# A minibinder against a Chloroflexota nucleotidyl transferase domain

The surface covered by the binder combined an exposed strand near the target's C-terminus, an adjacent helix bearing aromatic and acidic side chains, and a neighbouring patch of charged residues. The target was a polymerase nucleotidyl transferase domain-containing protein from Chloroflexota, possibly a single domain of it, and the binder was an 83-residue miniprotein. All structures and binding outcomes described here were computed, and none came from an assay.

Target sequence: MASQFLNSSRVASKTRQQSRNYPHWPSVERFVEQVRKFRPALVLLFGSVATGEFTQHSDADVLVVFQQPVSWEAVYACSDGVVQPVVKTWSELETKLKAGEPFYCEIAEDAQVLFDADGVYEQLKRLAATSRQDWGLKRTSSGWCWAGGKDAVA

Starting binder sequence: MSEKEEELLEELEEKARELARKLNASIFMVSFKKDGNFYELLVVIDKDGNITFILFKRGEPIPINSEETFKIAIEVLENALAQ

Modelled complex:
């Protein structure tokens, strides 16, 4: 079973407990069991279910990370329609984070680990932290921001 | 493009320039969650003042080609301006 105990902070524990009240939580558990046949490196819950901000109409957002490509269609076949997967290889995820894309930094910060093959989530957190520093990403009330390309050329 | 979409594009560009001035920047990316979806807007203002927008939904680019997508892009900028 993917264990939420990897996130032991008091805030993380309360949020994990809220996520267990998601009406379709069994669909998330079933997805994780089914997707493991593809031997993912990391499976992360993110989005409204992970942060406890879900409604009965929310989908469950799950990032599935592989060392070698697996098609989105093969991963989605493990879903009964509740889980909306994002599928990346580690290399693709690394490229997105190095490019300063806030979406993946948000995932790294707010995620709950559903499955981790071998310390991959710690590697992701370090990469996201480096990206935040390199790009000067700033947290806002509803997202992230970075800015650059000052008008030094004029 | 419809008349409404032209009005929304003008509003989008105005807000992008306003945020660029506030940030003292010619390239920036801001994000915003709406209805459980994560949106990002990349804004690039070149030396001639031309603005390029790329709207992302869940980490993937989507076109800004409807009243809805224009309004989402504007809302991303409005949220960033309110910070």
């Amino acid at each position: 079973m993917a264990s939420q105990f990897l996130n032991s902070s008091r805030v993380a524990s309360k949020t994990r407990q809220q996520s267990r009240n998601y009406p379709h939580w069994p669909s998330v558990e079933r997805f994780v069991e089914q997707v493991r046949k593809f031997r993912p490196a990391l499976v992360l819950l993110f989005g409204s279910v992970a942060t406890g901000e879900f409604t009965q109409h929310s989908d469950a957002d799950v990032l599935v990370v592989f060392q070698q490509p697996v098609s989105w269609e093969a991963v989605y076949a493990c879903s009964d329609g509740v889980v909306q997967p994002v599928v990346k290889t580690w290399s693709e995820l690394e490229t997105k984070l190095k490019a300063g894309e806030p979406f993946y930094c948000e995932i790294a910060e707010d995620a709950q680990v559903l499955f981790d093959a071998d310390g991959v989530y710690e590697q992701l957190k370090r990469l996201a932290a480096t990206s935040r520093q390199d790009w000067g990403l700033k947290r806002t009330s509803s997202g992230w921001c970075w800015a650059g390309g000052k008008d030094a050329v004029a | 493009m419809s008349e409404k979409e032209e009005e929304l594009l003008e509003e989008l560009e105005e807000k992008a320039r306003e945020l660029a001035r506030k940030l003292n920047a010619s390239i920036f990316m801001v994000s915003f969650k709406k209805d459980g979806n994560f949106y990002e807007l990349l804004v690039v203002i070149d030396k001639d003042g031309n603005i390029t927008f790329i709207l992302f939904k869940r980490g993937e680019p989507i076109p800004i080609n409807s009243e809805e997508t224009f309004k989402i892009a504007i809302e991303v900028l409005e949220n960033a301006l309110a910070q």

Each mutation was made in the best binder found up to that point, called the working design, and was judged against it.

## Trial 1. R58→H

With R58→H, the binder was predicted to bind the target less tightly. From a binder loop, arginine had formed a salt bridge with target D61, hydrogen-bonded to the backbone of target Q84 and rested against target F103. Histidine, shorter and mostly uncharged, kept only the F103 contact. A new salt bridge between binder K33 and target D110 apparently did not compensate, and arginine stayed.

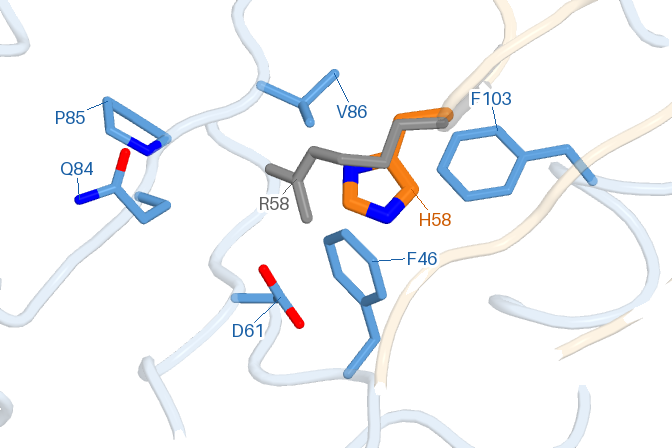
R58→H near target D61, Q84 and F103, with the old side chain in gray, the new one in orange and target residues in blue. Here and below, any dashes link polar atoms that lie close in one sampled model; the description keeps to bonds found in a majority of the models.

## Trial 2. R58→N

Carrying R58→N, the binder was essentially unchanged in predicted binding, and the mutation was not kept. Asparagine also retained only the contact with target F103, and the backbone hydrogen bond between binder S26 and target G148 disappeared. The contacts did not explain why asparagine fared better than histidine, but the result suggested that the salt bridge was not indispensable.

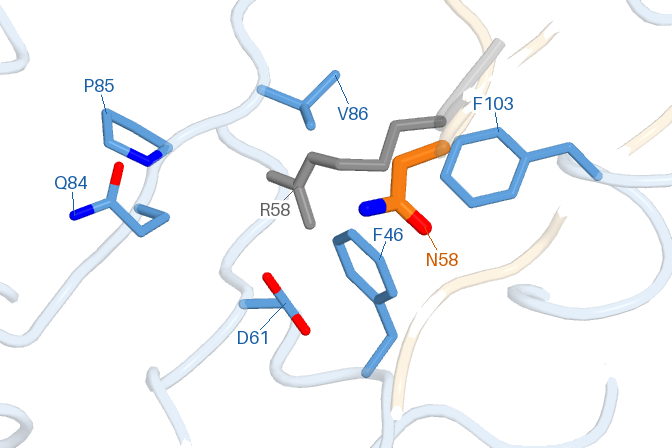
R58→N near target D61, Q84 and F103.

## Trial 3. A25→R

The computed effect of A25→R on binding was negligible. In the loop preceding the binder's first strand, arginine lay against target A147 and G148 just as alanine had, while binder S26 lost its backbone bond to G148. The added length and charge found no new partner, and alanine remained.

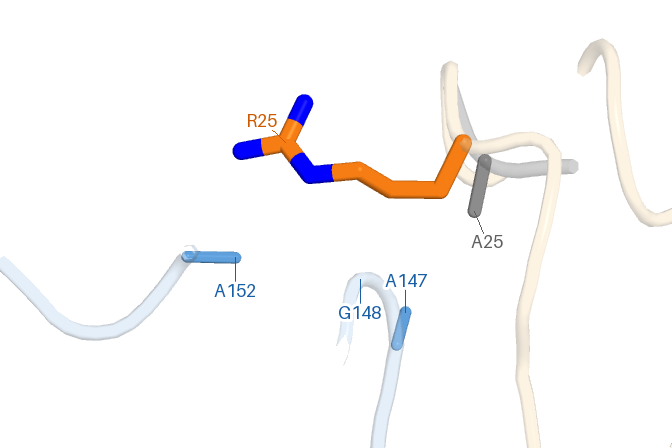
A25→R beside target A147 and G148.

## Trial 4. M29→Q

M29→Q was read as a probable loss in predicted affinity and was discarded. In the binder's first strand, methionine had packed against target P102 and W146 and paired with the W146 backbone. Glutamine preserved these contacts, so the likely cost was chemical: a polar amide suits the faces of proline and tryptophan rings less well than a nonpolar thioether.

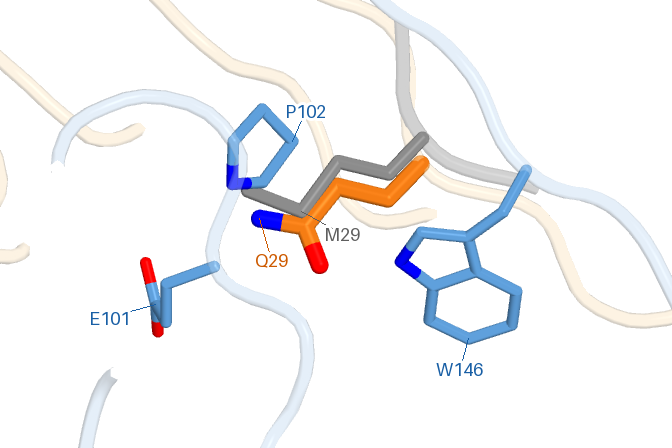
M29→Q among target E101, P102 and W146.

## Trial 5. Q83→D

Introduced into this binder, Q83→D was a predicted improvement for binding. The binder's C-terminal glutamine had touched target T140 and hydrogen-bonded to S141, including its backbone, and aspartate did the same. The contacts alone therefore did not account for the gain, although a short, charged side chain may accept hydrogen bonds from this hydroxyl-rich loop more firmly. D83 entered the working design.

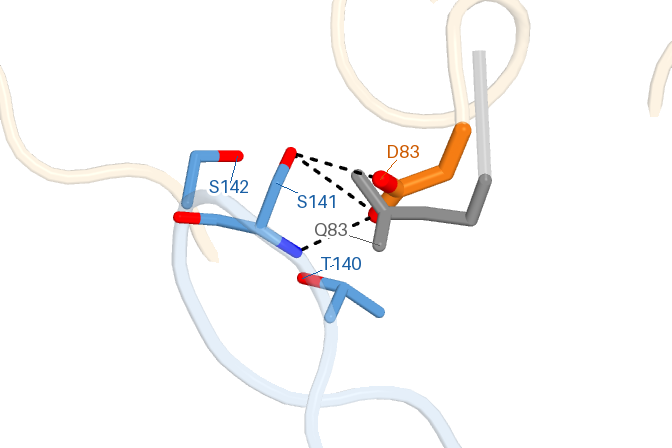
Q83→D beside target T140, S141 and S142.

## Trial 6. E40→S

Modelling placed E40→S level with the working design. In the binder's second strand, glutamate had packed against target P102 and F103 and hydrogen-bonded to the F103 backbone, despite lying near the like charge of target E101. Serine gave up F103, kept P102 and hydrogen-bonded to E101.

Elsewhere, binder F38 reached target W144 and binder E60 formed a salt bridge with target K96, while binder R58 lost its bond to target Q84. Gains and losses plausibly cancelled, and glutamate was retained.

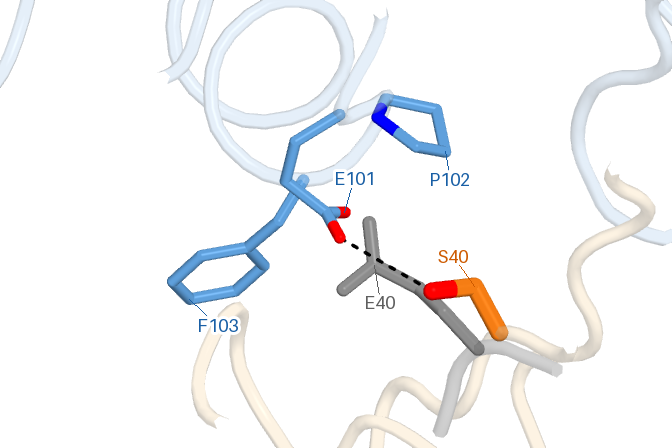
E40→S beside target E101, P102 and F103.

## Trial 7. E40→W

With E40→W, the binder was predicted to bind far less tightly. Tryptophan touched target P102, F103, E106 and W144 but lacked glutamate's hydrogen bond to the F103 backbone. Binder A25 and I27 also lost their packing on target G148, and binder L42 left target W146. The bulky ring may have levered the binder away from the target strand, and it was rejected.

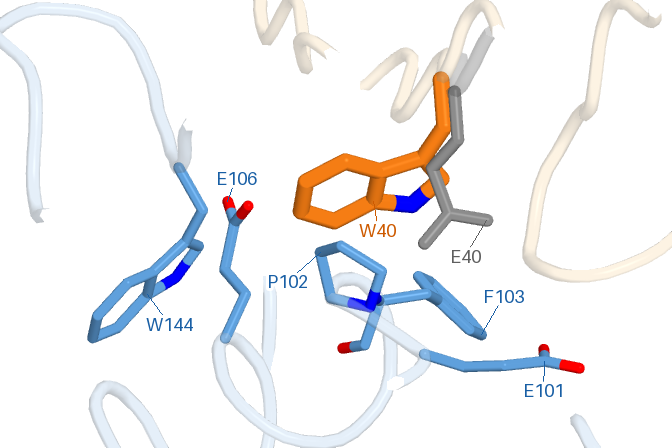
E40→W among target P102, F103, E106 and W144.

## Trial 8. M29→L

Carrying M29→L, the binder was impaired in predicted binding. Leucine kept the packing on target P102 and W146 and the backbone pairing, but lost a contact with target E101 that methionine made in this working design. Binder F38 and E60 gained contacts with target W144 and K96, respectively, without rescuing it. Taken with glutamine, this suggested that the site favored a side chain both nonpolar and unbranched, and methionine stayed.

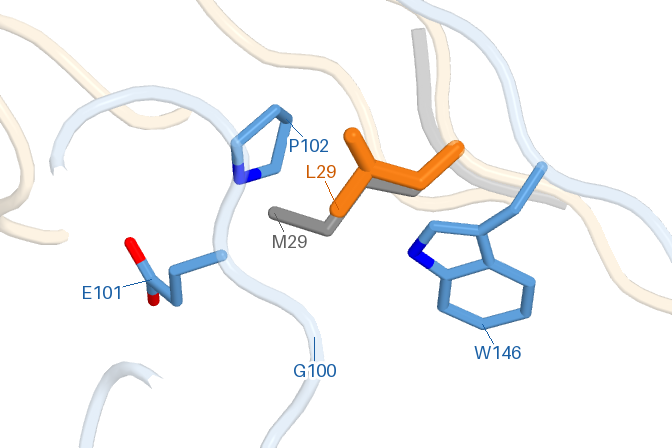
M29→L among target E101, P102 and W146.

## Trial 9. L42→K

The computed effect of L42→K on binding was favorable. Leucine, in the binder's second strand, had packed against target W146, whereas lysine only grazed it. Binder A25 and S26 also lost contacts with target G148, so the gain was not evident from the contacts. A positive charge might complement the acidic residues in this part of the interface, though no salt bridge appeared. K42 joined D83 in the working design.

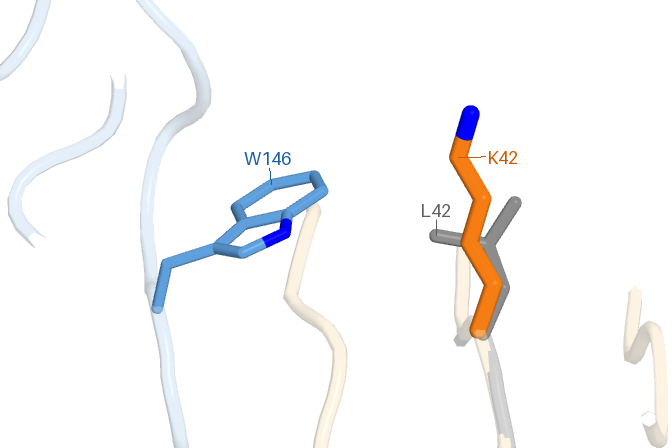
L42→K beside target W146.

## Trial 10. F56→Y

F56→Y probably made no real difference to predicted affinity. Phenylalanine in the binder's third strand scarcely reached target E101, and tyrosine was equally peripheral. Its hydroxyl gained no hydrogen bond to the target, and the mutation was set aside.

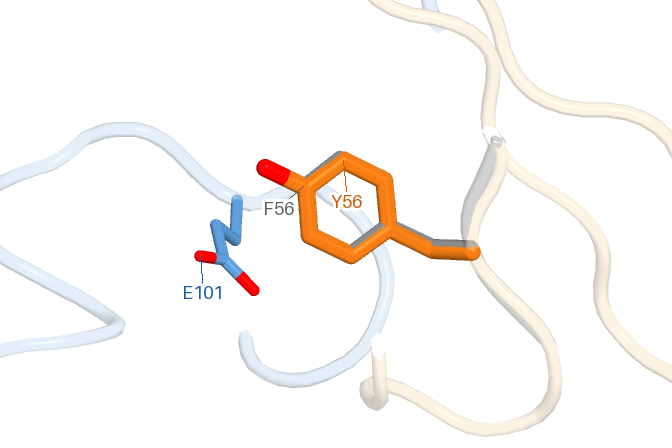
F56→Y near target E101.

## Trial 11. R58→A

Introduced into the working design, R58→A was a predicted setback for binding. Alanine still touched target F103 but could supply neither the salt bridge to target D61 nor the hydrogen bond to target Q84. Those losses may have contributed, although asparagine had tolerated them. Arginine was kept.

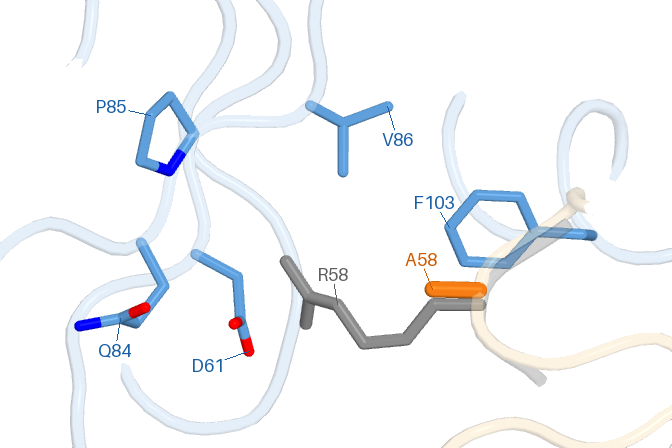
R58→A near target D61, Q84 and F103.

## Trial 12. V30→A

The prediction for V30→A fell below that for the working design. Like valine, alanine contacted target C145 from the binder's first strand, but binder L23 lost its own contact with that cysteine. Valine probably filled out a small hydrophobic cluster there, and it also favors strand geometry more than alanine does. It was retained.

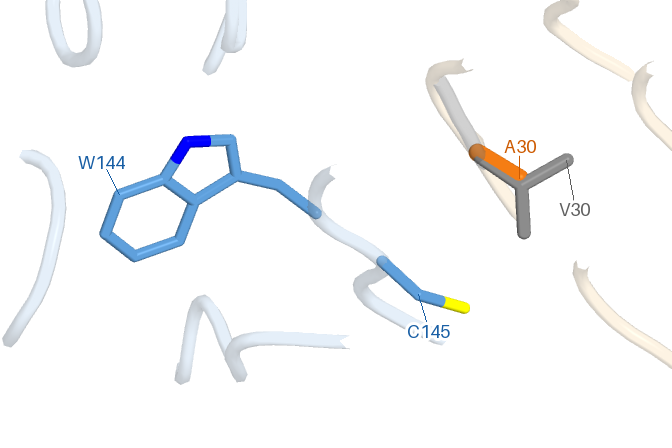
V30→A beside target W144 and C145.

## Trial 13. G59→M

With G59→M, the binder was expected to bind much less tightly. The backbone of this loop glycine had hydrogen-bonded to target K96. Methionine instead pressed against target V86, F103 and Y104, while binder R58 lost contact with target F103 and binder F38 with target P102. The new side chain seemed to displace its neighbours, perhaps by distorting a turn that needed glycine's flexibility. It was not adopted.

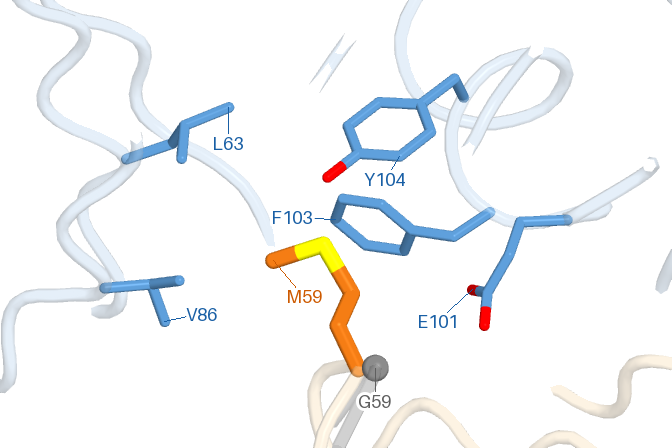
G59→M among target V86, F103 and Y104.

## Trial 14. K42→E

Carrying K42→E, the binder was severely impaired in predicted binding. Glutamate, like lysine, only brushed target W146, and binder S26 even regained its backbone bond to target G148. Electrostatics offered a possible explanation, since another acid was being added to an interface where binder E40 already faced target E101. Lysine remained.

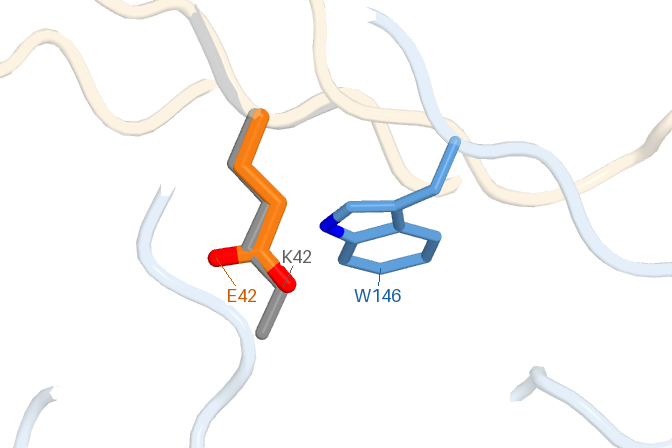
K42→E beside target W146.

## Trial 15. R58→G

The modelled effect of R58→G on binding was unfavorable. Glycine lost arginine's polar interactions with target D61 and Q84 and kept only a marginal contact with target F103. Losing the side chain may also have loosened the loop by placing a second glycine beside binder G59. The working design was unchanged.

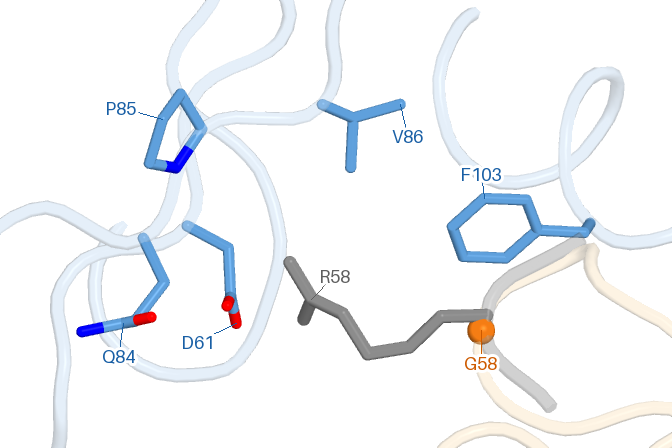
R58→G near target D61, Q84 and F103.

## Trial 16. K42→I

K42→I left the predicted affinity about the same and was not carried forward. Where lysine had skimmed target W146, isoleucine made no stable target contact. Binder M29 gained packing on target W144 and C145, and binder F38 on W144, while binder E40 lost its hold on target F103 and binder R58 its bond to target Q84. A positive charge was thus apparently not required at position 42, and why isoleucine matched lysine when leucine had not remained unclear.

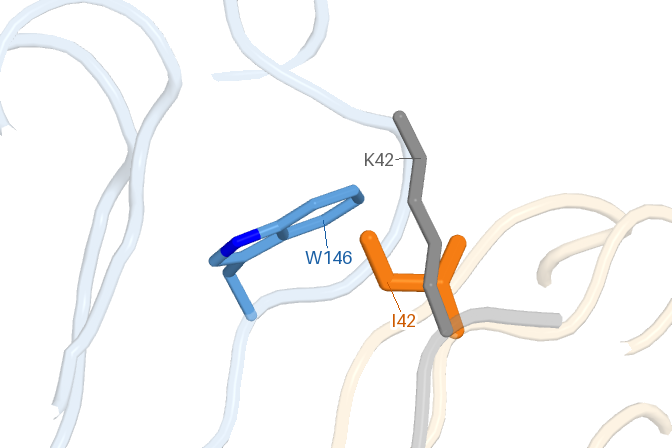
K42→I near target W146.

## Trial 17. E40→T

Introduced into this binder, E40→T was a major predicted setback and was rejected. Threonine touched only target P102, losing glutamate's interactions with target F103 without gaining serine's bond to target E101. Binder I27 lost packing on target G148, and binder D83 on target T140. These distant changes suggested a shift in how the whole binder sat.

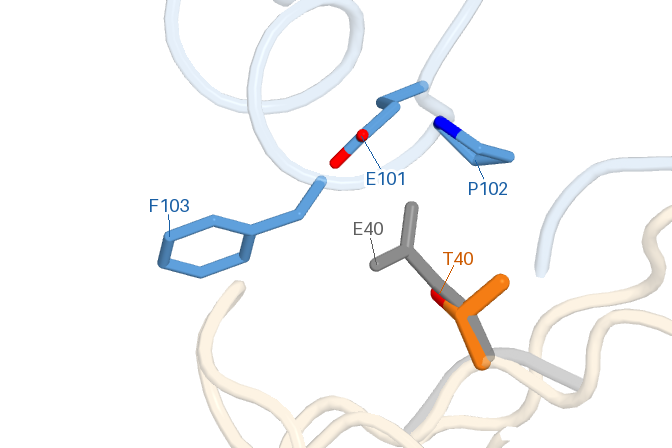
E40→T beside target E101, P102 and F103.

## Trial 18. I27→Y

Modelling placed I27→Y below the working design. At the start of the binder's first strand, tyrosine preserved isoleucine's packing on target W146 and G148 and its backbone bond to G148, and it also reached target G149. Binder A25 and S26 regained contacts with G148 as well. The contacts did not explain the decline, though compact isoleucine may simply have fitted better against the tryptophan, and it was kept.

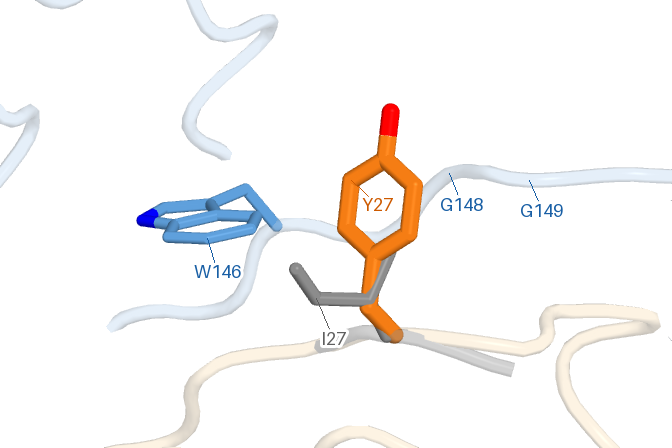
I27→Y beside target W146, G148 and G149.

## Trial 19. E40→V

With E40→V, the binder was predicted to bind far less tightly, and glutamate stayed. Valine lost the interactions with target F103 and retained only target P102. Binder I27, V30 and D83 lost packing on target G148, C145 and T140, respectively. Across this position, only glutamate and serine, the side chains that hydrogen-bonded to the target, were well tolerated, which suggested that such a bond mattered more than relieving the repulsion from target E101.

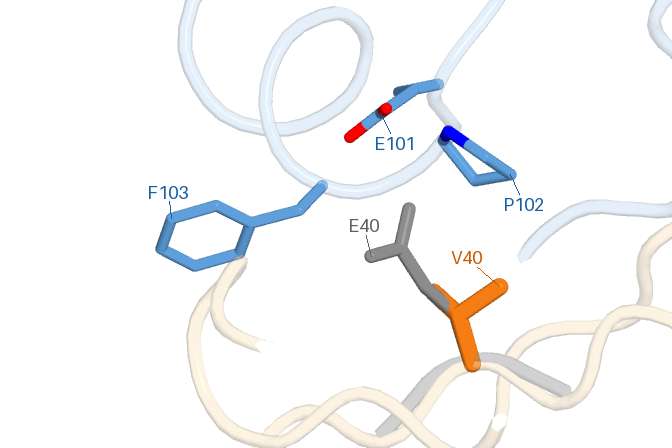
E40→V beside target E101, P102 and F103.

## The resulting design

The best design carried L42→K + Q83→D. Its predicted binding was far better than that of the starting binder, and its interface was modelled with confidence.

Final binder sequence: MSEKEEELLEELEEKARELARKLNASIFMVSFKKDGNFYELKVVIDKDGNITFILFKRGEPIPINSEETFKIAIEVLENALAD

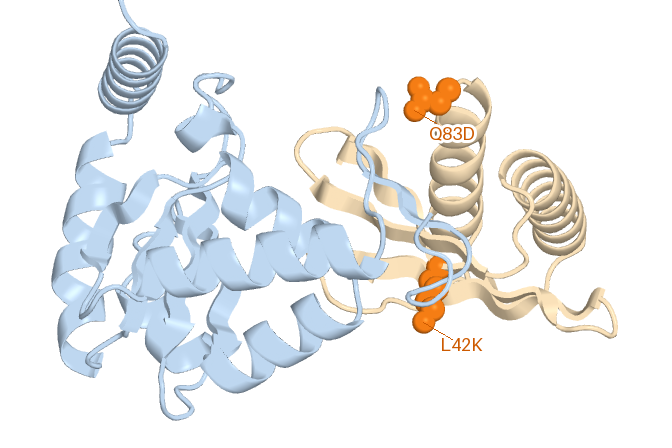
The final complex, with the target in pale blue, the binder in pale orange and the side chains that differ from the start as orange spheres.

## What the predictions favored

The modelled interface rested on backbone pairing of binder I27, M29 and S31 with target G148, W146 and W144. Along this strand, the predictions favored nonpolar side chains of particular shapes: isoleucine over tyrosine at 27, methionine over glutamine or leucine at 29, and valine over alanine at 30. Binder K33 and F38, which were never varied, added a salt bridge and aromatic packing on the target helix.

Around this core, the predictions favored a side chain at binder position 40 that hydrogen-bonded to the target, either glutamate or serine, and aspartate at 83 against target T140 and S141. Lysine or isoleucine served at 42. Arginine at 58, facing target D61, was matched only by asparagine, and glycine was preferred beside it at 59. Positions 25 and 56 tolerated the substitutions tried.

The changes most strongly disfavored were tryptophan or a β-branched residue at binder position 40, glutamate at 42 and methionine at 59. Additional contacts did not in themselves improve predicted binding, particularly when they came at the expense of existing ones.